The starting design is an antibody Fv modelled against an N-acetyltransferase from Bacillota, with both chains gathered around a largely hydrophobic patch of loops and neighbouring strands.

Target: MIIINMPLKREYIRELLDQKTYEGIAYRFVKQESMKMYFEASEESERAASVAKAVIKKSELGPALFFMVEYVR

Starting design: VH: EVQLVQSGAEVKKPGSSVKVSCKASGGFFEGDLISWVRQAPGQGLEWMGGIIPIEGIINYAQKFQGRVTITADESTSTAYMELSSLRSEDTAVYYCARERLDKDLPVIWGQGTLVTVSS VL: NFMLTQPHSVSESPGKTVTISCTRSSGDIDDFPVYWYQQRPGSAPTTVIYRNDKRPSGVPDRFSGSIDSSSNSASLTISGLKTEDEADYYCQSIDGGDFSLVFGGGTKLTVL

Modelled complex:
């Protein structure tokens, strides 16, 4: 499970990642609880978290946004 | 230049309450996180809670749950921290700090407000 | 909840380099941003590093922040030490579970 702590712009992150594939990893939005967004990844690993983090950081809004990405088994 | 300006020092009796203000120059922005941090004499920094005023999101440190109330007034661009049931160990300098969660900008600190609780 | 552990004090001579450690007791240091604050006696804290390694405008480039995953720690490095660097230094990170802020206990830097 990939957890993205996203205080702002959660819909932007959902549109960026949900049902998208990056570096061979497919992401699917599962649920949101407050500021936490839960995603499944086709590869459940720390690499999946790192790829998601990089995708957000390279996106239009991402360089300035505060967020955290973690992998939880 | 962004500034956080806090209300002046206060002397309080045990059992009373204190409300400290923190005004953000230039107003509140969508991504503002205002945190409240205290420092007892000779001690370290201790987080009390925080607010994202535009989103209406408020978090409290477990230690202060039930005694602290954090609010914001968007019309005056002012955040407030109220601590109730004061004890002598609540004597501290109370700081507000701001981070822009939507900008690549550093955390900015208020000047601090000394609250003295004496019997 | 977790703790951030800093040395109580460090000292070094002017012109030398000092490193202040900040070790996270649980959760991965890499997953959460780290901040460093300088506090001179009688003054409010000021930010010297934010979001792991970023320097505010006006902070000298001899201040740097880094993350070491293998020791689960962050570090503040100050090169070319000056007497005005003598202060207390606090690290801070975040608890992802409840979005609470956690401070290290602080480190007194002496420049002698």
């Amino acid at each position: 499970m990939i957890i993205i702590n996203m205080p702002l712009k959660r819909e932007y992150i959902r549109e960026l990642l949900d049902q998208k594939t990056y570096e061979g990893i497919a992401y699917r939005f599962v649920k949101q609880e407050s500021m936490k967004m839960y995603f499944e990844a086709s590869e459940e690993s720390e690499r999946a978290a790192s790829v998601a983090k990089a995708v957000i950081k390279k996106s239009e809004l991402g360089p300035a946004l505060f967020f955290m990405v973690e992998y939880v088994r | 230049e962004v500034q956080l300006v806090q209300s002046g020092a206060e002397v309080k009796k045990p059992g009373s309450s204190v409300k400290v203000s923190c005004k953000a120059s230039g107003g509140f922005f969508e991504g503002d996180l205002i945190s409240w941090v205290r420092q007892a004499p000779g001690q370290g920094l201790e987080w009390m809670g925080g607010i994202i005023p535009i989103e209406g999101i408020i978090n409290y440190a477990q230690k202060f749950q039930g005694r602290v109330t954090i609010t914001a007034d968007e019309s005056t661009s002012t955040a407030y921290m109220e601590l109730s049931s004061l004890r002598s160990e609540d004597t501290a300098v109370y700081y507000c700090a701001r981070e822009r969660l939507d900008k690549d900008l550093p955390v900015i600190w208020g000047q601090g407000t000394l609250v003295t609780v004496s019997s | 909840n977790f703790m951030l552990t800093q040395p109580h004090s460090v000292s070094e001579s002017p012109g030398k380099t000092v490193t202040i450690s900040c070790t996270r007791s649980s959760g991965d240091i890499d997953d959460f941003p780290v901040y460093w604050y300088q506090q001179r006696p009688g003054s409010a804290p000021t930010t010297v590093i934010y979001r792991n390694d970023k320097r505010p405008s006006g902070v000298p480039d001899r201040f740097s922040g880094s993350i070491d995953s293998s020791s689960n720690s962050a570090s503040l490095t100050i090169s070319g030490l000056k007497t005005e660097d003598e202060a207390d230094y606090y690290c801070q990170s975040i608890d992802g579970g409840d979005f609470s802020l956690v401070f290290g206990g602080g480190t007194k830097l002496t420049v002698l």

Binder residues are marked HC (heavy chain) or LC (light chain), and unmarked residues belong to the target. Numbering is sequential along each chain and follows no antibody scheme. All structures and shifts in binding are computed, and none has been measured.

At the centre, HC L101 in CDR-H3 lies against P7, L8 and F66 and forms a main-chain hydrogen bond with F66. LC P33, LC I94 and LC F99 cover F66 and M68, while LC R51 and HC K103 bond to the backbone of A64. On one flank, HC E55 makes a salt bridge with R10. On the other, LC G96 and LC G97 bond through their backbones to K36, and the acidic CDR-L1 sits near E46 and E70.

Step 1, HC L101T/D102S, is predicted to weaken binding sharply. Both original CDR-H3 residues rest against L8, and the leucine also reaches P7 and F66. The variant cannot be placed reliably on the target. Shorter polar side chains probably cover this patch poorly, though neither change is tested alone.

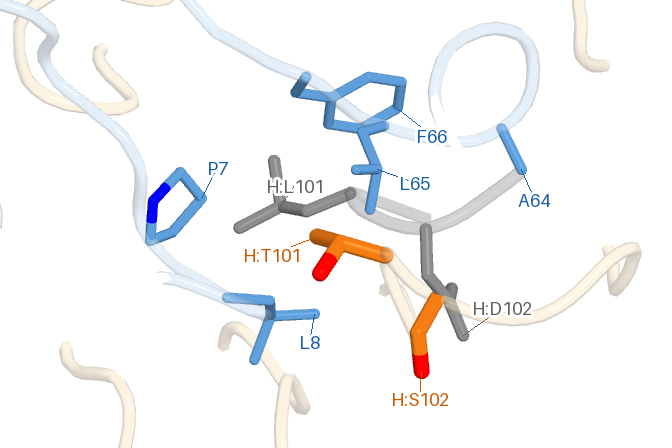
HC L101T/D102S beside P7, L8 and F66, with old side chains in gray, new ones in orange and target residues in blue. The close-ups each come from a single predicted structure, whose polar contacts are dashed; the text counts only contacts that most of the models share.

Step 2, LC D28Y/G96S, leaves predicted binding about the same. The tyrosine removes a negative charge near E46 but only grazes that residue. The serine keeps the backbone bond to K36 and loses the one to N5, while LC G97 lets go of K36. Gains and losses may cancel, and the starting design remains the current lead.

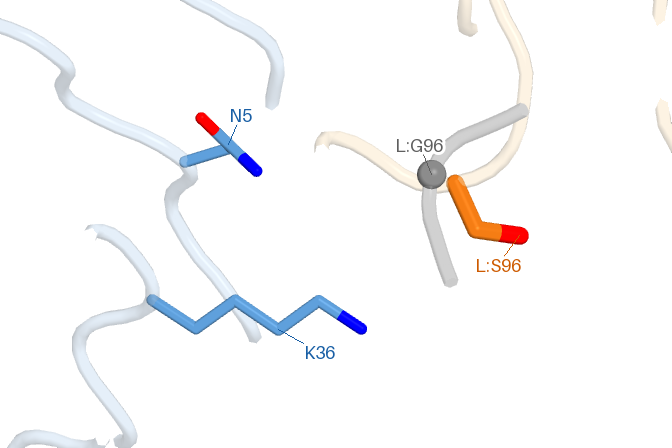
LC G96S with target residues N5 and K36.

In step 3, LC Y35I/G97S comes out level in the prediction. The isoleucine gives up a marginal contact with F66, and the serine trades the K36 bond for glancing contacts. Nearby, the binder gains packing against F66 and F67, but HC I57 leaves M35 and HC K103 loses its bond to A64. Neither change is kept.

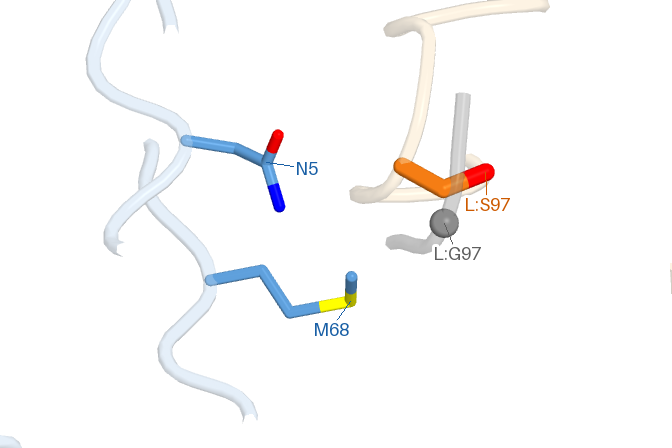
LC G97S near N5 and M68, with the old binder overlaid on the new pose.

Step 4 tries HC G31L/LC G97H, which falls far behind in the prediction. The HC glycine lies just within reach of L8, and the LC glycine bonds to K36. Larger residues might crowd these sites or reshape the loops, but there is no dependable model of the complex to confirm either.

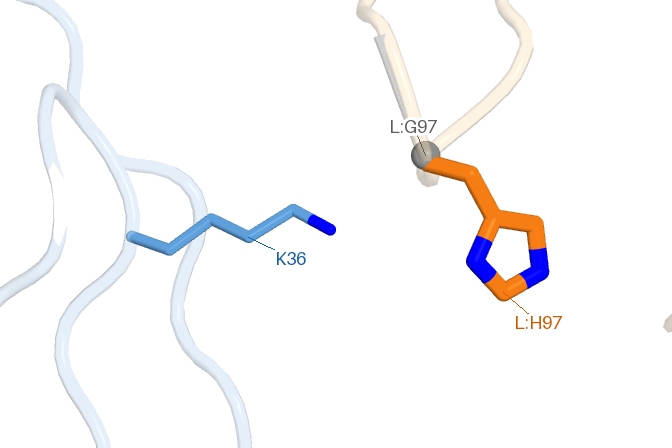
LC G97H near K36, overlaid on the earlier design's pose.

With HC L101F/D104L/LC G96F, step 5 is predicted to weaken binding greatly. It enlarges the central leucine, removes a charge beside A64 and puts a ring where glycine bonds to N5 and K36. The resulting placement is uncertain, so the loss cannot be traced to any one contact.

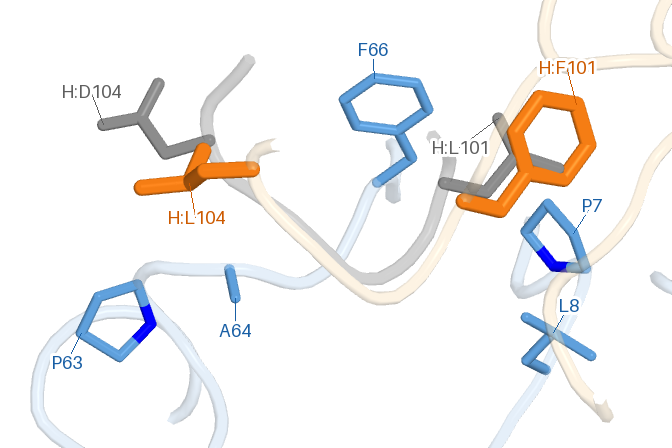
HC L101F/D104L among P7, L8, P63, A64 and F66.

Step 6, HC G31K/L101H/LC P33A, comes out far behind in the prediction. The leucine and proline approach F66 from different chains, and both are replaced as a lysine arrives near L8. No trustworthy binding mode emerges. Thinner hydrophobic cover over F66 is a plausible cause.

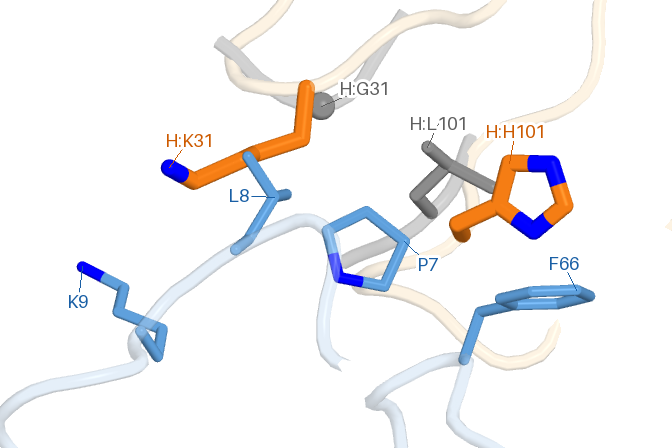
HC G31K/L101H near P7, L8, K9 and F66, overlaid on the earlier design's pose.

Step 7 makes HC I52F/I57T in CDR-H2 and is predicted to weaken binding. The phenylalanine settles against P7 and M35, the threonine still meets M35, and LC D31 gains a salt bridge with K53. Against that, HC E55 comes away from L8 and HC K103 loses its A64 bond. These mixed contacts do not clearly explain the result.

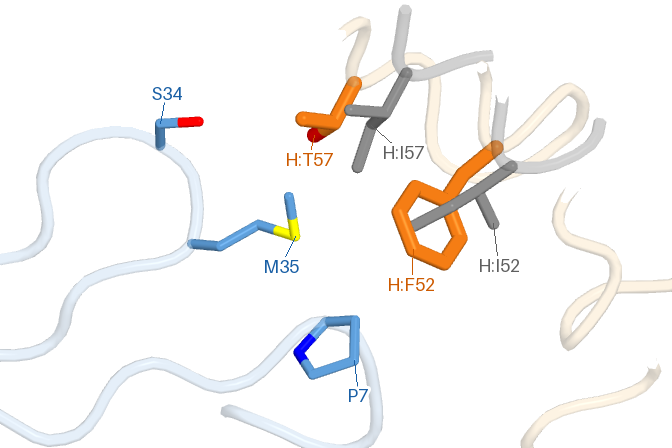
HC I52F/I57T with P7, S34 and M35.

In step 8, HC E30Q/I52F is predicted to weaken binding by a wide margin. Both original residues are peripheral, the glutamate brushing L8 and K9 and the isoleucine brushing P7 and M35. The variant's contacts cannot be read reliably. HC I52F appears in both this loss and the previous one, which suggests the ring is unwelcome without proving it.

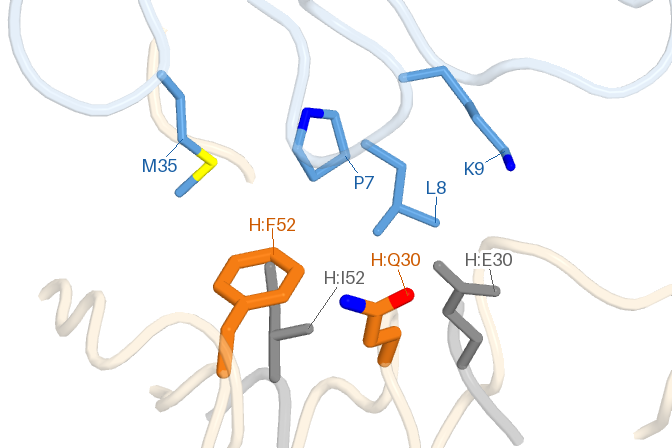
HC E30Q/I52F beside P7, L8, K9 and M35.

Step 9, LC F32D/R51M, comes out behind in the prediction. The phenylalanine lies against M68 and E70, while the arginine covers F66 and bonds to the A64 backbone. Methionine cannot donate that hydrogen bond, and aspartate may be repelled by E70. Both explanations are inferred from chemistry, since the variant has no well-defined placement.

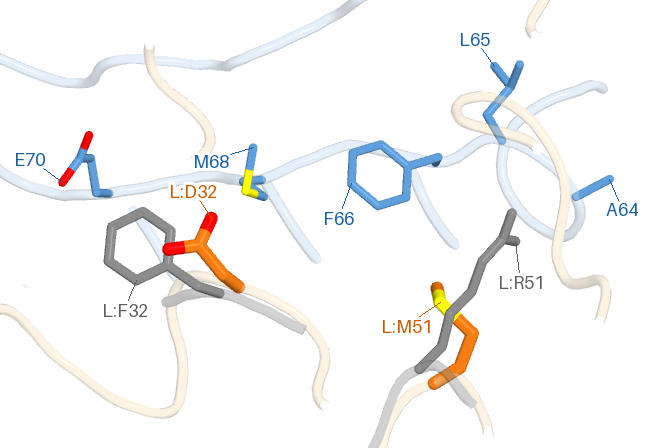
LC F32D/R51M near A64, F66, M68 and E70, overlaid on the earlier design's pose.

Step 10 combines HC I57L/LC D31H/P33I and lands far behind in the prediction. Removing an acid near E46 and E70 should ease repulsion, but the other changes disturb residues touching M35, F66 and M68. Losing the proline may also loosen CDR-L1. The modelled complex is too uncertain to decide, and the starting design is still the current lead.

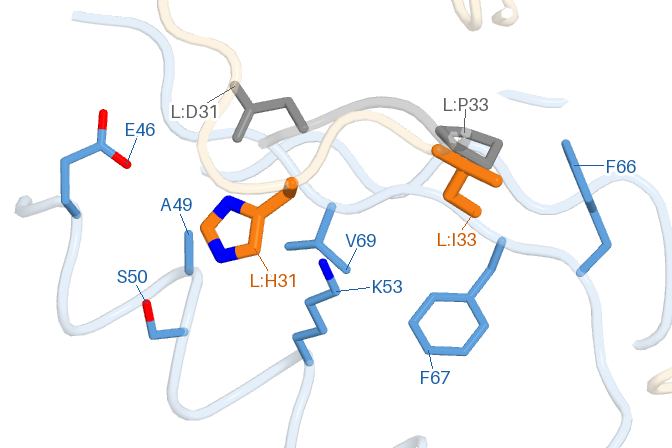
LC D31H/P33I near E46, K53, F66 and F67, overlaid on the earlier design's pose.

Step 11, LC F32Q/G97T, is predicted to strengthen binding. Glutamine exchanges the ring's contacts with M68 and E70 for a hydrogen bond to the F67 backbone. Threonine keeps the main-chain bond to K36 and adds its own contact with M68. The pair may be complementary, with a neutral amide satisfying exposed backbone while a small branched side chain takes over the methionine. Although HC I57 slips from M35 and HC K103 loses its A64 bond, this variant becomes the current lead.

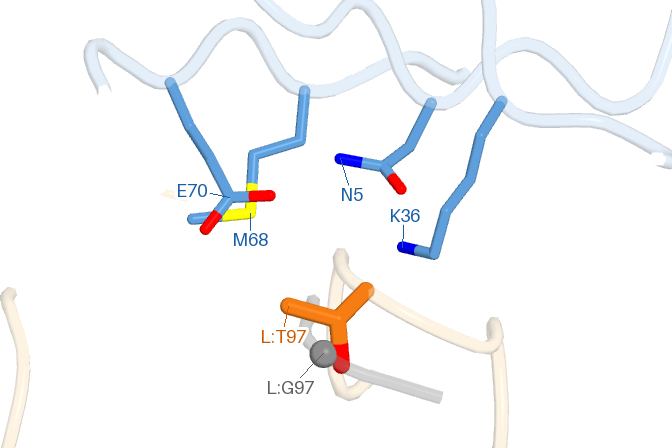
LC G97T with N5, K36, M68 and E70, with the old binder overlaid on the new pose.

Step 12 adds HC I52L/LC P33L and comes out behind the current lead in the prediction. The HC leucine stays marginal near P7, and the LC leucine fails to keep the proline's contact with F66. LC F99 also leaves F66, and the salt bridge from HC E55 to R10 breaks. The proline's rigid ring may help hold the surrounding interface in place.

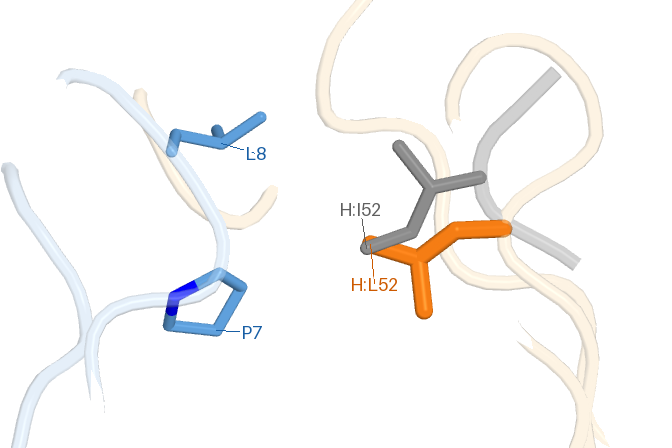
HC I52L next to P7 and L8.

In step 13, HC L101F/LC T97G is predicted to weaken binding. Phenylalanine reproduces the leucine's contacts with P7 and F66, including the backbone bond, and LC Y35 closes on F66. The restored glycine, however, loses both the K36 bond and firm contact with M68. That points toward the threonine as useful, though a cost from the larger HC residue cannot be excluded.

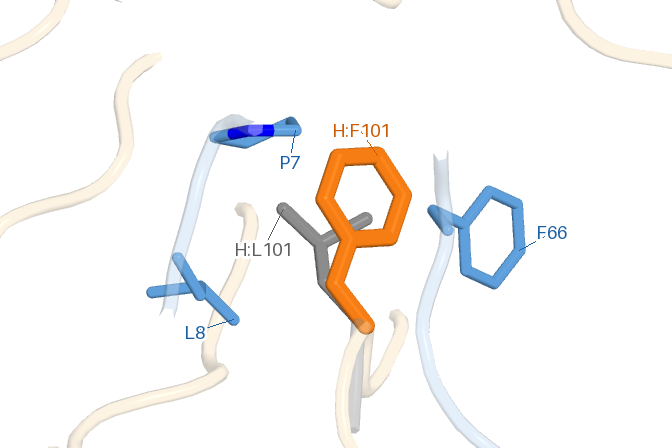
HC L101F against P7, L8 and F66.

Step 14, HC D32Y/E99L, comes out ahead in the prediction. The glutamate only skims F66, whereas leucine packs against it, plausibly because a nonpolar side chain suits an aromatic surface better than a carboxylate. HC position 32 makes no lasting target contact before or after, so any contribution there is probably indirect. LC D31 gains a salt bridge with K53 as HC E30 loses one with K9. Both changes join the current lead.

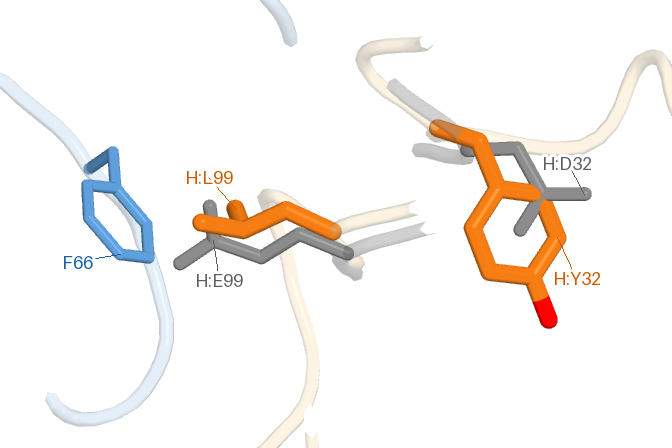
HC D32Y/E99L with target residue F66.

Step 15 brings HC E55D/L101F, predicted to weaken binding severely. The shorter aspartate still pairs with R10 but no longer lies against L8. Phenylalanine keeps the leucine's contacts, HC E30 regains K9 and HC I52 meets P7, so the contacts alone hardly explain so large a drop. Every variant carrying HC L101F has fallen behind, always alongside other changes.

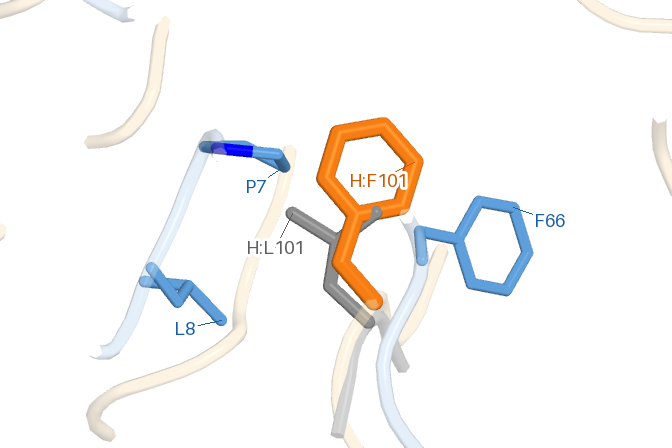
HC L101F with P7, L8 and F66 of the target.

Step 16, HC I57F/N59M/D104Y, is predicted to strengthen binding. Where isoleucine only brushes P7, R10, S34 and M35, phenylalanine lies firmly across them. Tyrosine replaces a barely engaged aspartate, resting on P63 and A64 and bonding to the P63 backbone. The methionine just reaches M35, which the asparagine did not steadily touch. The two rings probably help by extending the covered surface, even as HC L101 eases off P7. All three changes are carried forward.

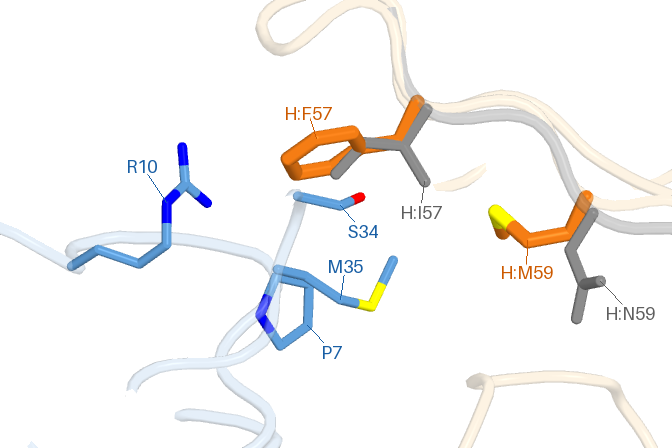
HC I57F/N59M beside P7, R10, S34 and M35.

In step 17, HC F57K/LC Q32D comes out far behind in the prediction. Lysine retains only M35 from the ring's footprint and brings a positive charge toward R10. Aspartate, lacking glutamine's side-chain donor, loses the F67 bond. HC L99 and LC F99 also lose packing against F66 and F67 respectively, and new polar contacts with K9 and N5 apparently do not compensate.

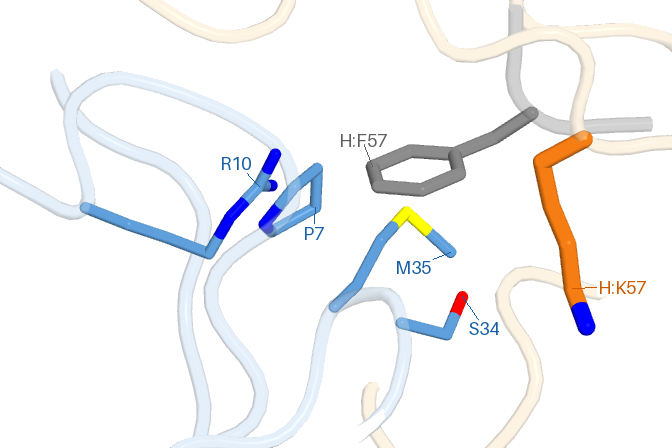
HC F57K with P7, R10, S34 and M35.

The best design is the one from step 16, carrying HC D32Y/I57F/N59M/E99L/D104Y and LC F32Q/G97T. It comes out far ahead of the start in the prediction, and its interface is modelled with confidence.

Final design: VH: EVQLVQSGAEVKKPGSSVKVSCKASGGFFEGYLISWVRQAPGQGLEWMGGIIPIEGFIMYAQKFQGRVTITADESTSTAYMELSSLRSEDTAVYYCARLRLDKYLPVIWGQGTLVTVSS VL: NFMLTQPHSVSESPGKTVTISCTRSSGDIDDQPVYWYQQRPGSAPTTVIYRNDKRPSGVPDRFSGSIDSSSNSASLTISGLKTEDEADYYCQSIDGTDFSLVFGGGTKLTVL

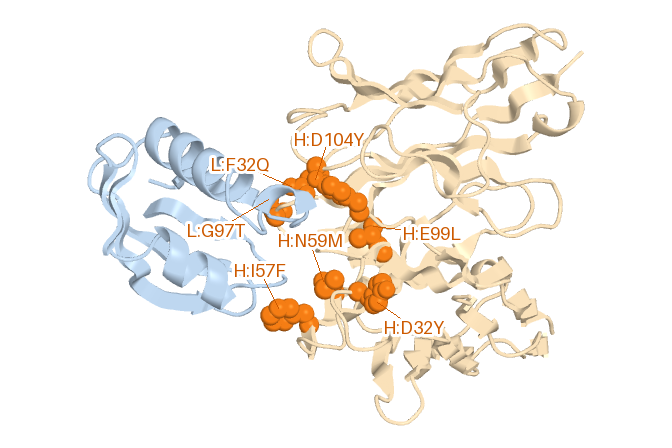
The whole final complex, with the target in pale blue, the binder in pale orange and side chains that differ from the start as orange spheres.

The predictions favor a binder that surrounds F66 with nonpolar surface, here from HC L99, HC L101, LC P33, LC Y35, LC I94 and LC F99. Around that core they favor hydrogen bonds to the target's backbone: HC Y104 to P63, LC R51 to A64, the main chain of HC L101 to F66, and LC Q32 to F67. The edges appear to suit aromatic rings at HC 57 and HC 104, a glutamate at HC 55 long enough to reach both L8 and R10, and a compact threonine at LC 97 beside K36 and M68.

The changes to avoid, on the same predicted evidence, are replacing HC L101 or LC P33, placing aspartate at LC 32 or lysine at HC 57, and adding bulk at HC 31 or HC 52. Removing acids from CDR-L1 brings no predicted gain in the combinations tried. Every step changes several residues together, so each single-position preference remains an inference.